The target was an EthD domain-containing protein from Pseudomonadota.

Target sequence: MSVSYFIRYEGEPEDAERFFSHYRTQHAAIMRQYPGIRACKLHHPVPWNDPVNVNKDRVLVLAELVFDDIDALNGALNAEIRMMSREDFLNFPKIIDGKISHLAVETETVF

Starting nanobody, numbered sequentially along the chain: DVQLQASGGGSVQAGGSLRLSCVASQNIEDIDYMGWYRQVPGSQRERVALIMGGNTFYAGSVEGRFTISRDNAKNSIYLQMNNLKPEDSAVYYCRAFNFAIYWGQGTQVTVSS

Folding the sequences together gives this model.
């Protein structure tokens, strides 16, 4: 089963255009060097109509790094290049009330 | 704010050994990574060794001769430098990253032919 590393961004960036431009260019160039990485996907929230009263989550963006398995993910996170991706966060615009959280998942296709 | 104090430099003949120490002002288990850099006059600082969690990484010029290590109880990292060469002569700096980049004061290493 494939493994995904999700990075959940909360908050309001002072410059959203610069935040995403930097992510798509400089930050992505660093992440392309992760051993075993297959894809980097940005999941932008959209408004939707839901006929039932569900709890709607609020995120700035949900990023997904795709790997073939947990060994590939662990290999990438423990590679020297991870230092550069961590330091690159200094180059993003400030995020008001910013929080970043991380989750690794196995993807099971049920149908 | 992380404060770093490097020590252990000195003079040694080629083929000799030195051990550098770097003490951090906070729990190093809370620091993303730490490393050793060196600089000769007129050049940029170059990374020599890096420790990130349980992983170590080395510049090609020192691999097999230098060993970076960590002692969480002493909030310290070390650089064991074996088979030293004159080209290893430099000021050595400890560096840490934890939301920002922090540098220690340098410690001079001088290797004589």
């Amino acid at each position: 089963m494939s493994v995904s590393y999700f990075i959940r961004y909360e908050g309001e960036p002072e410059d959203a255009e610069r935040f995403f431009s930097h992510y798509r260019t400089q930050h992505a160039a660093i992440m392309r060097q992760y051993p075993g990485i297959r894809a980097c996907k940005l999941h932008h929230p959209v408004p939707w109509n839901d006929p039932v009263n569900v709890n709607k989550d609020r995120v700035l963006v949900l990023a997904e790094l795709v790997f073939d398995d947990i060994d590939a993910l662990n290999g990438a996170l423990n590679a020297e290049i991870r230092m550069m991706s961590r330091e690159d966060f200094l180059n993003f615009p400030k995020i008001i009330d910013g929080k970043i959280s991380h989750l690794a998942v196995e993807t099971e296709t049920v149908f | 704010d992380v404060q770093l104090q490097a020590s252990g430099g000195g003079s040694v003949q080629a083929g000799g050994s030195l051990r550098l120490s770097c003490v951090a002002s906070q729990n190093i288990e809370d620091i993303d990574y730490m490393g050793w850099y060196r600089q000769v006059p007129g050049s940029q600082r170059e990374r020599v060794a890096l420790i990130m969690g349980g992983n170590t990484f080395y510049a090609g010029s020192v691999e097999g001769r230098f060993t970076i290590s960590r002692d969480n109880a002493k909030n310290s990292i070390y650089l064991q430098m074996n088979n030293l060469k004159p080209e290893d002569s430099a000021v050595y700096y400890c560096r840490a990253f934890n939301f920002a980049i922090y540098w220690g004061q340098g410690t001079q290493v001088t290797v004589s032919s």

All structures and binding effects described here were computed, and none were measured.

The first candidate changed arginine 95 to tyrosine and phenylalanine 99 to glycine, both in the nanobody's CDR3, and scored about level with the starting baseline. The salt bridge from Arg95 to the target's Glu87 became a hydrogen bond, while position 99 only grazed the target's Leu90 either way. The nanobody's Met52 also lost contact with target Arg82. Neither mutation was kept.

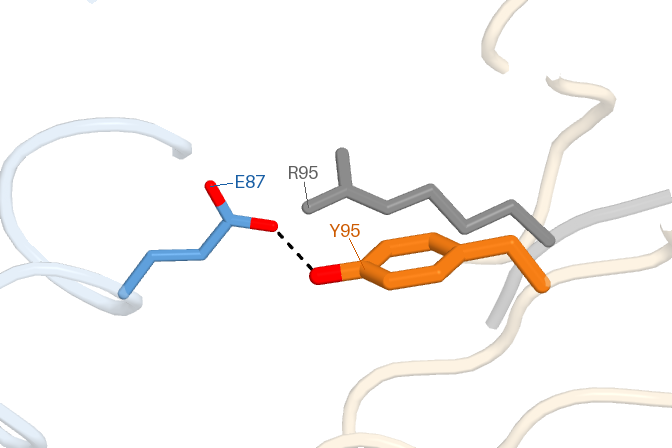
Arginine 95 to tyrosine beside Glu87, with the old side chain in gray, the new one in orange and target residues in blue. These views use one predicted model apiece and draw its polar contacts as dashes; a bond that most other predictions lack is treated as absent in the text.

Changing aspartate 32 to tyrosine in CDR1 sharply decreased predicted affinity. Asp32 had formed a salt bridge with the target's Arg86, and the variant could not be placed reliably. Losing that charge pairing was a likely cause, so Asp32 stayed.

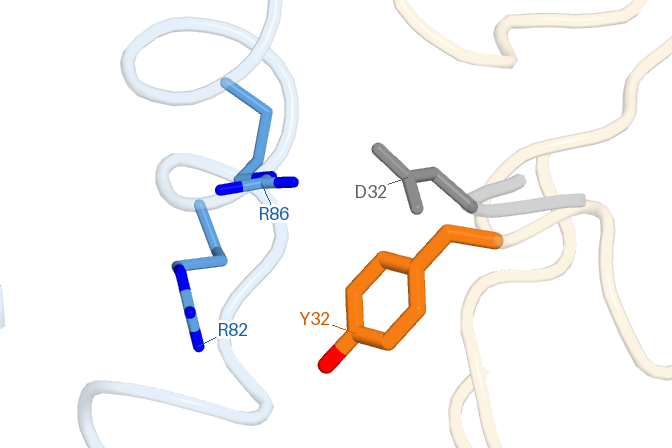
Aspartate 32 to tyrosine, overlaid on the earlier pose, with target Arg82 and Arg86.

Phenylalanine 99 to glycine, on its own, scored above the baseline and replaced it. Both residues made only marginal contact with target Leu90, so the contacts did not explain the gain. The result also suggested that tyrosine at 95 had offset this benefit in the first candidate, and that Glu87 was better matched by arginine.

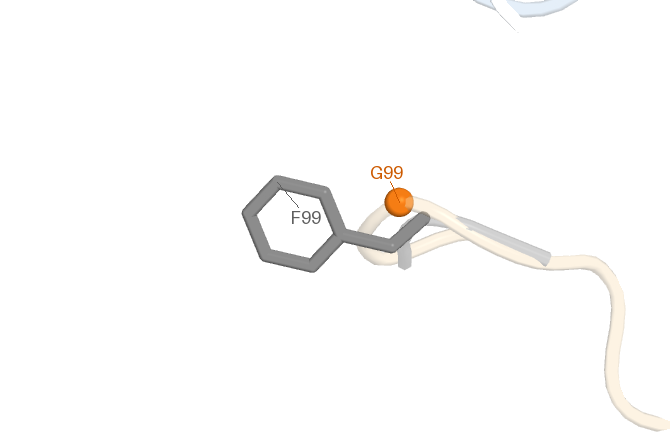
Phenylalanine 99 to glycine, with no target residue near enough to show.

With aspartate 32 changed to glutamate, predicted affinity was essentially unchanged. The longer acid preserved the salt bridge to target Arg86, although the nanobody's Asn55 stopped packing against target Asn78. Charge seemed to matter more than length here, and the baseline stood.

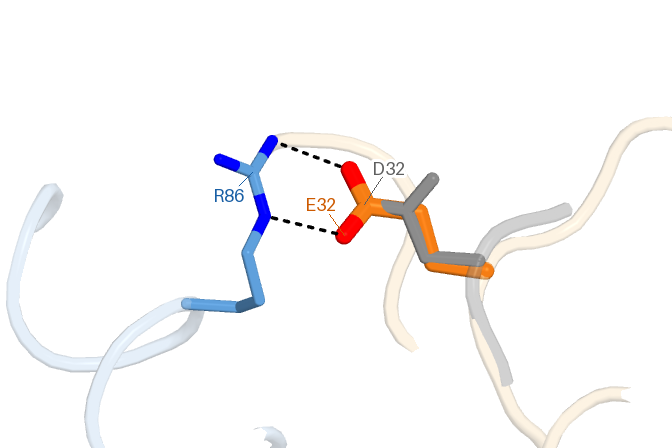
Aspartate 32 to glutamate, with target Arg86.

The calculation strongly disfavored phenylalanine 97 to lysine in CDR3. The ring had rested against Arg86, Glu87 and Leu90 on a target helix, whereas the lysine candidate had no dependable binding mode and was dropped. Lysine probably covered that surface poorly while bringing a positive charge close to Arg86.

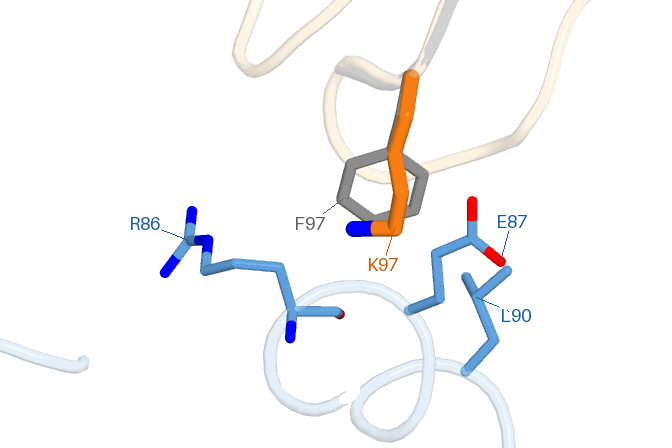
Phenylalanine 97 to lysine, overlaid on the earlier pose, with target Arg86, Glu87 and Leu90.

Phenylalanine 97 to methionine gave a poorer predicted binder. Methionine still lay against the target's Glu87 and Leu90 but no longer reached Arg86, and a new contact between the nanobody's Met52 and target Met83 did not compensate. A flexible hydrophobic chain appeared to be only a partial substitute for the broad ring, so Phe97 remained.

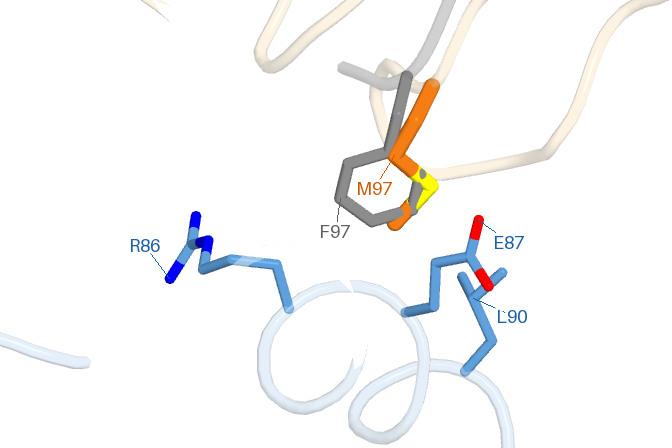
Phenylalanine 97 to methionine, with target Arg86, Glu87 and Leu90.

Predicted affinity increased with tyrosine 33 to phenylalanine in CDR1, and this became the baseline. The ring kept its packing on the target's Met83 and Glu87 while giving up a hydrogen bond to Glu87. That bond may not have repaid the cost of stripping water from the hydroxyl, particularly as the nanobody's Arg95 already paired with the same glutamate.

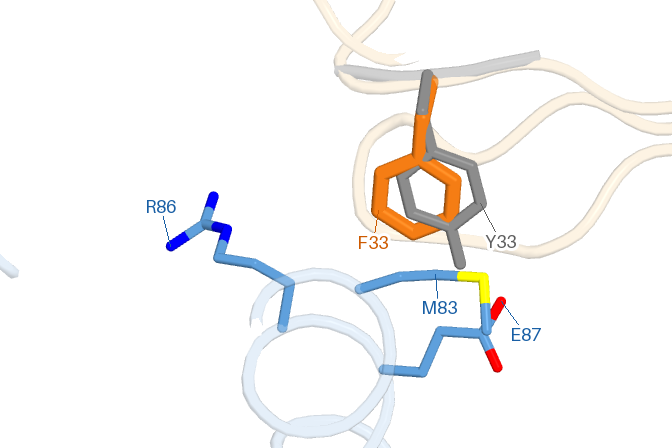
Tyrosine 33 to phenylalanine, with target Met83, Arg86 and Glu87.

Aspartate 32 to arginine scored far below the baseline and was discarded. It put a positive charge where an acid had paired with target Arg86, and no convincing complex emerged. Repulsion was a plausible reason, and together with the tyrosine and glutamate results this pointed to a need for negative charge.

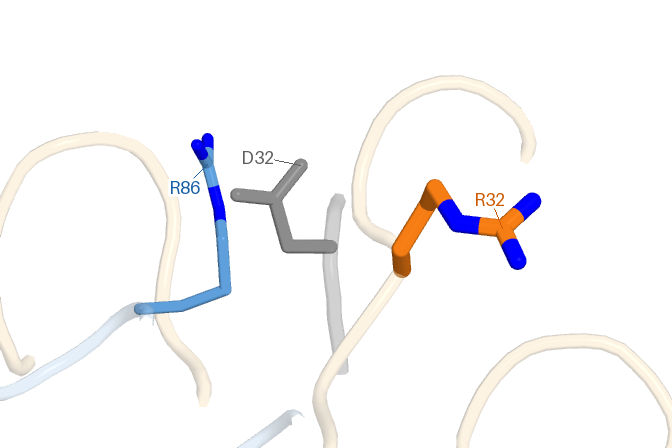
Aspartate 32 to arginine, overlaid on the earlier pose, with target Arg86.

In CDR2, phenylalanine 57 to leucine made a much poorer predicted binder. Phe57 had covered the target's Ala79, a loop residue, and the adjacent helical Glu80. With leucine the pose was uncertain, suggesting that a smaller, branched side chain could not replace the flat ring. Phe57 was retained.

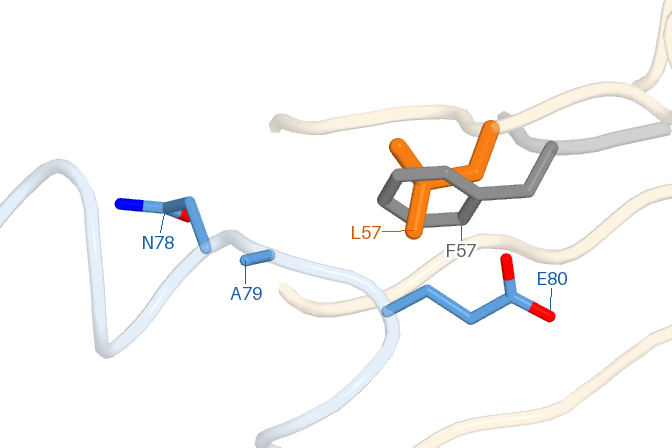
Phenylalanine 57 to leucine, with target Asn78, Ala79 and Glu80.

A large decrease in predicted affinity followed phenylalanine 33 to isoleucine, which was not kept. Isoleucine still touched the target's Met83 and Glu87, though the nanobody's Met52 came away from target Asn78. Those contacts hardly accounted for so large a drop, but a side chain branched near the backbone may have filled the site less well than a ring.

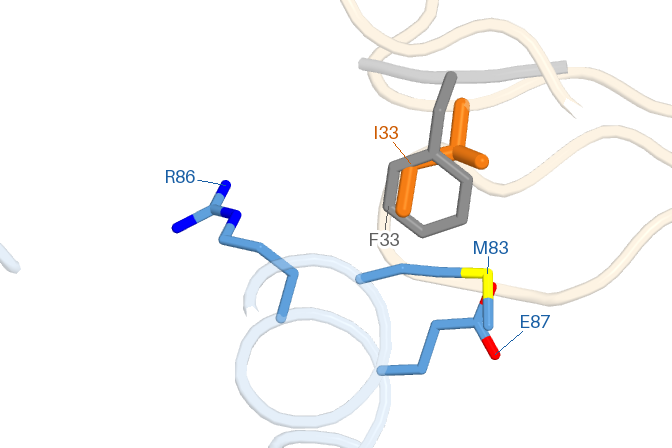
Phenylalanine 33 to isoleucine, with target Met83, Arg86 and Glu87.

Isoleucine 101 to tyrosine in CDR3 was disfavored by the calculation. Ile101 had packed against target Leu90, and tyrosine kept that contact while adding packing and a hydrogen bond with Glu87. Meanwhile, target Met83 lost the nanobody's framework residue Arg47 and gained Phe57. As at position 33, offering Glu87 a hydroxyl may have cost more than it returned, and Ile101 stayed.

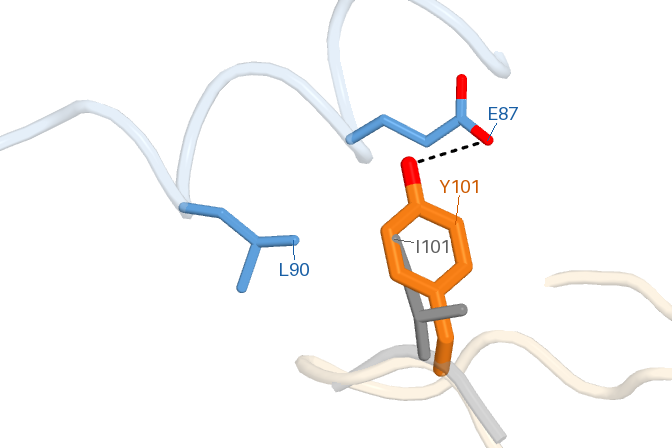
Isoleucine 101 to tyrosine, with target Glu87 and Leu90.

Combining phenylalanine 33 to leucine with asparagine 55 to glutamine scored far below the baseline. Phe33 had packed on the target's Met83 and Glu87, and Asn55 in CDR2 had hydrogen-bonded to its Asn78. The candidate lacked a trustworthy pose and was set aside. The loss could not be assigned to either mutation, although it was consistent with a preference for a ring at 33.

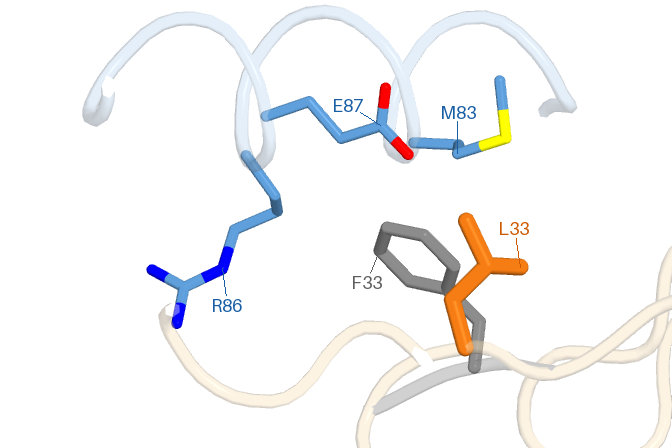
Phenylalanine 33 to leucine, overlaid on the earlier pose, with target Met83, Arg86 and Glu87.

Methionine 52 to lysine in CDR2 decreased predicted affinity steeply, so the baseline held. Methionine had lain against the target's Asn78 and Arg82, but lysine left both and touched Met83, which again exchanged the nanobody's Arg47 for Phe57. A positive charge was probably a poor fit beside Arg82, where an uncharged chain could pack without repulsion.

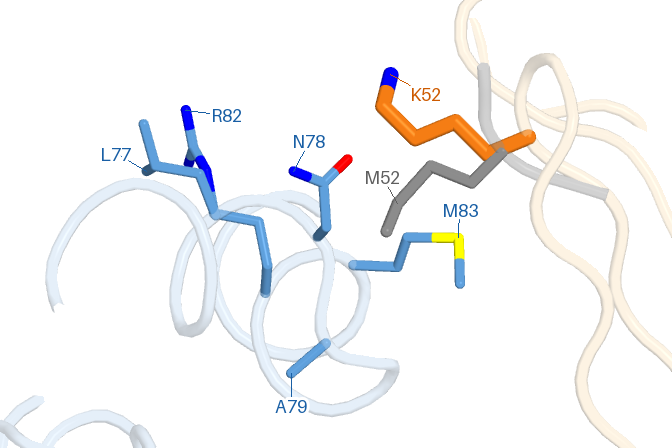
Methionine 52 to lysine, with target Leu77, Asn78, Ala79, Arg82 and Met83.

Leucine 50 to phenylalanine, also in CDR2, was neither favored nor disfavored by the calculation. The ring maintained leucine's contact with target Met83 and extended to Glu80. The site apparently had room for extra bulk without rewarding it, and the mutation was not carried forward.

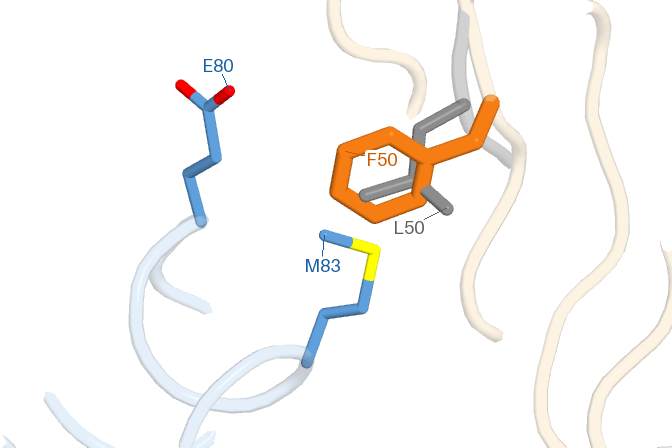
Leucine 50 to phenylalanine, with target Glu80 and Met83.

The candidate with glycine 99 changed to alanine scored about the same as the baseline, which kept glycine. Both residues merely brushed target Leu90. Tolerance of a methyl group suggested that the earlier gain came from removing the large ring more than from glycine's special flexibility.

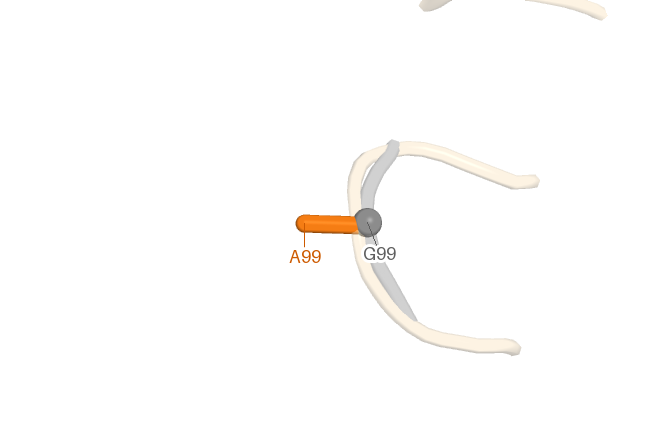
Glycine 99 to alanine, with no target residue close enough to appear.

Phenylalanine 57 to leucine together with glycine 99 to glutamate was heavily disfavored by the calculation. The pose shifted, taking Leu57 from the target's Ala79 and Glu80 to Met83, and position 99 from the fringe of target Leu90 to that of target Ile100. The nanobody's Phe33 and Arg47 both left Met83, and Arg47 lost its salt bridge to Glu80, instead packing on Glu87, where the nanobody's Tyr37 also packed and hydrogen-bonded. Leu57 alone had already been very costly, so the effect of Glu99 remained unclear. Both mutations were dropped.

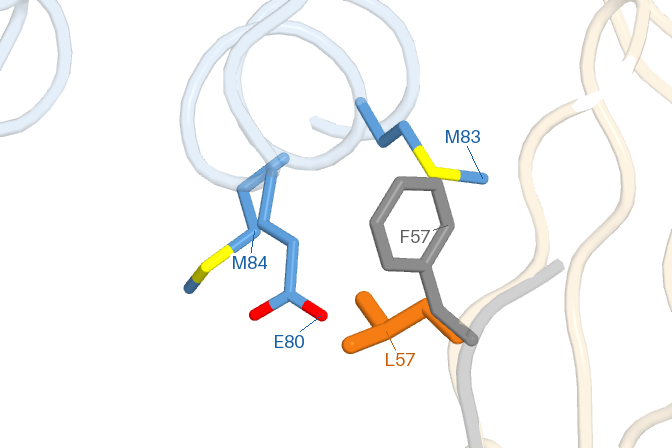
Phenylalanine 57 to leucine, with the old binder overlaid on the new pose, and target Glu80, Met83 and Met84.

Aspartate 32 to glutamate paired with leucine 50 to alanine yielded a better predicted binder and a new baseline. Glu32 kept the salt bridge to target Arg86, and Ala50 still touched target Met83. The nanobody's Phe57 gained contact with Met83 as Arg47 lost it, but that exchange had also occurred in lower-scoring candidates, so it did not explain the gain. Glu32 had been neutral on an earlier baseline, which hinted at a role for Ala50, although alanine was never tested alone.

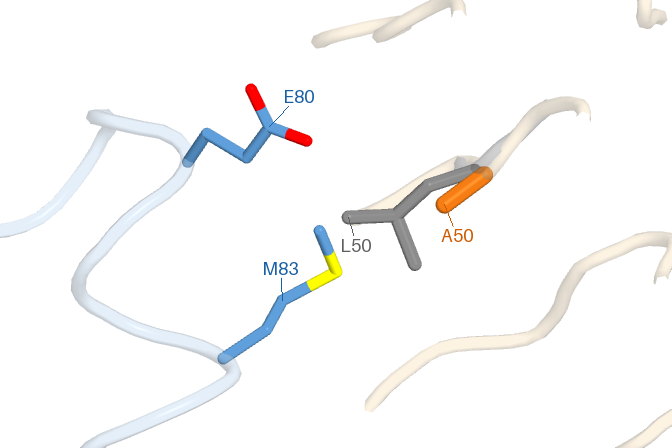
Leucine 50 to alanine, with target Glu80 and Met83.

That candidate was the best overall, scoring far above the starting nanobody with a confidently predicted interface. It carried Glu32, Phe33, Ala50 and Gly99.

Final sequence: DVQLQASGGGSVQAGGSLRLSCVASQNIEDIEFMGWYRQVPGSQRERVAAIMGGNTFYAGSVEGRFTISRDNAKNSIYLQMNNLKPEDSAVYYCRAFNGAIYWGQGTQVTVSS

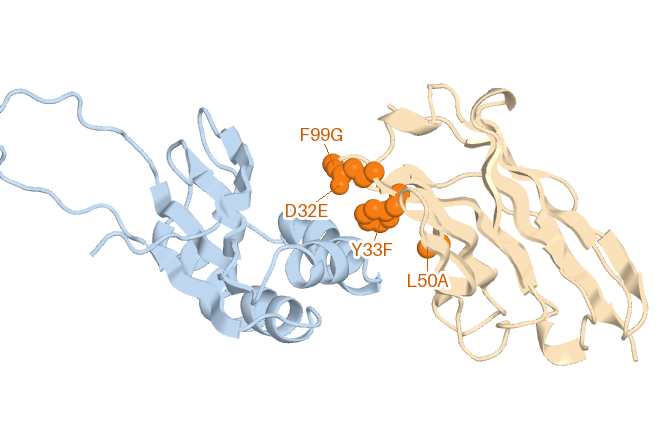
The final complex, with the target in pale blue, the nanobody in pale orange and the side chains that differ from the start as orange spheres.

For this target, the predictions favored a binder that covered the mostly helical stretch from Asn78 to Leu90 with aromatic rings and matched its charges. Phenylalanine was preferred at nanobody position 33 against Met83 and Glu87, at 57 against Ala79, Glu80 and Met83, and at 97 against Arg86, Glu87 and Leu90. Position 32 needed an acid, of either length, facing Arg86. Arg95 paired with Glu87 and Arg47 with Glu80, although Arg47 was never varied.

Around that core, the calculations supported uncharged Met52 beside the target's Asn78 and Arg82, and Ile101 against Leu90. Asn55 hydrogen-bonded to Asn78 but was not tested separately. Position 99 did best when small, and position 50 accepted a range of nonpolar sizes, with alanine in the best design. The changes to avoid, by these predictions, were positive charges near the target's Arg82 or Arg86, nonaromatic replacements for the three rings, and tyrosines that offered Glu87 a hydrogen bond in place of nonpolar packing or a salt bridge.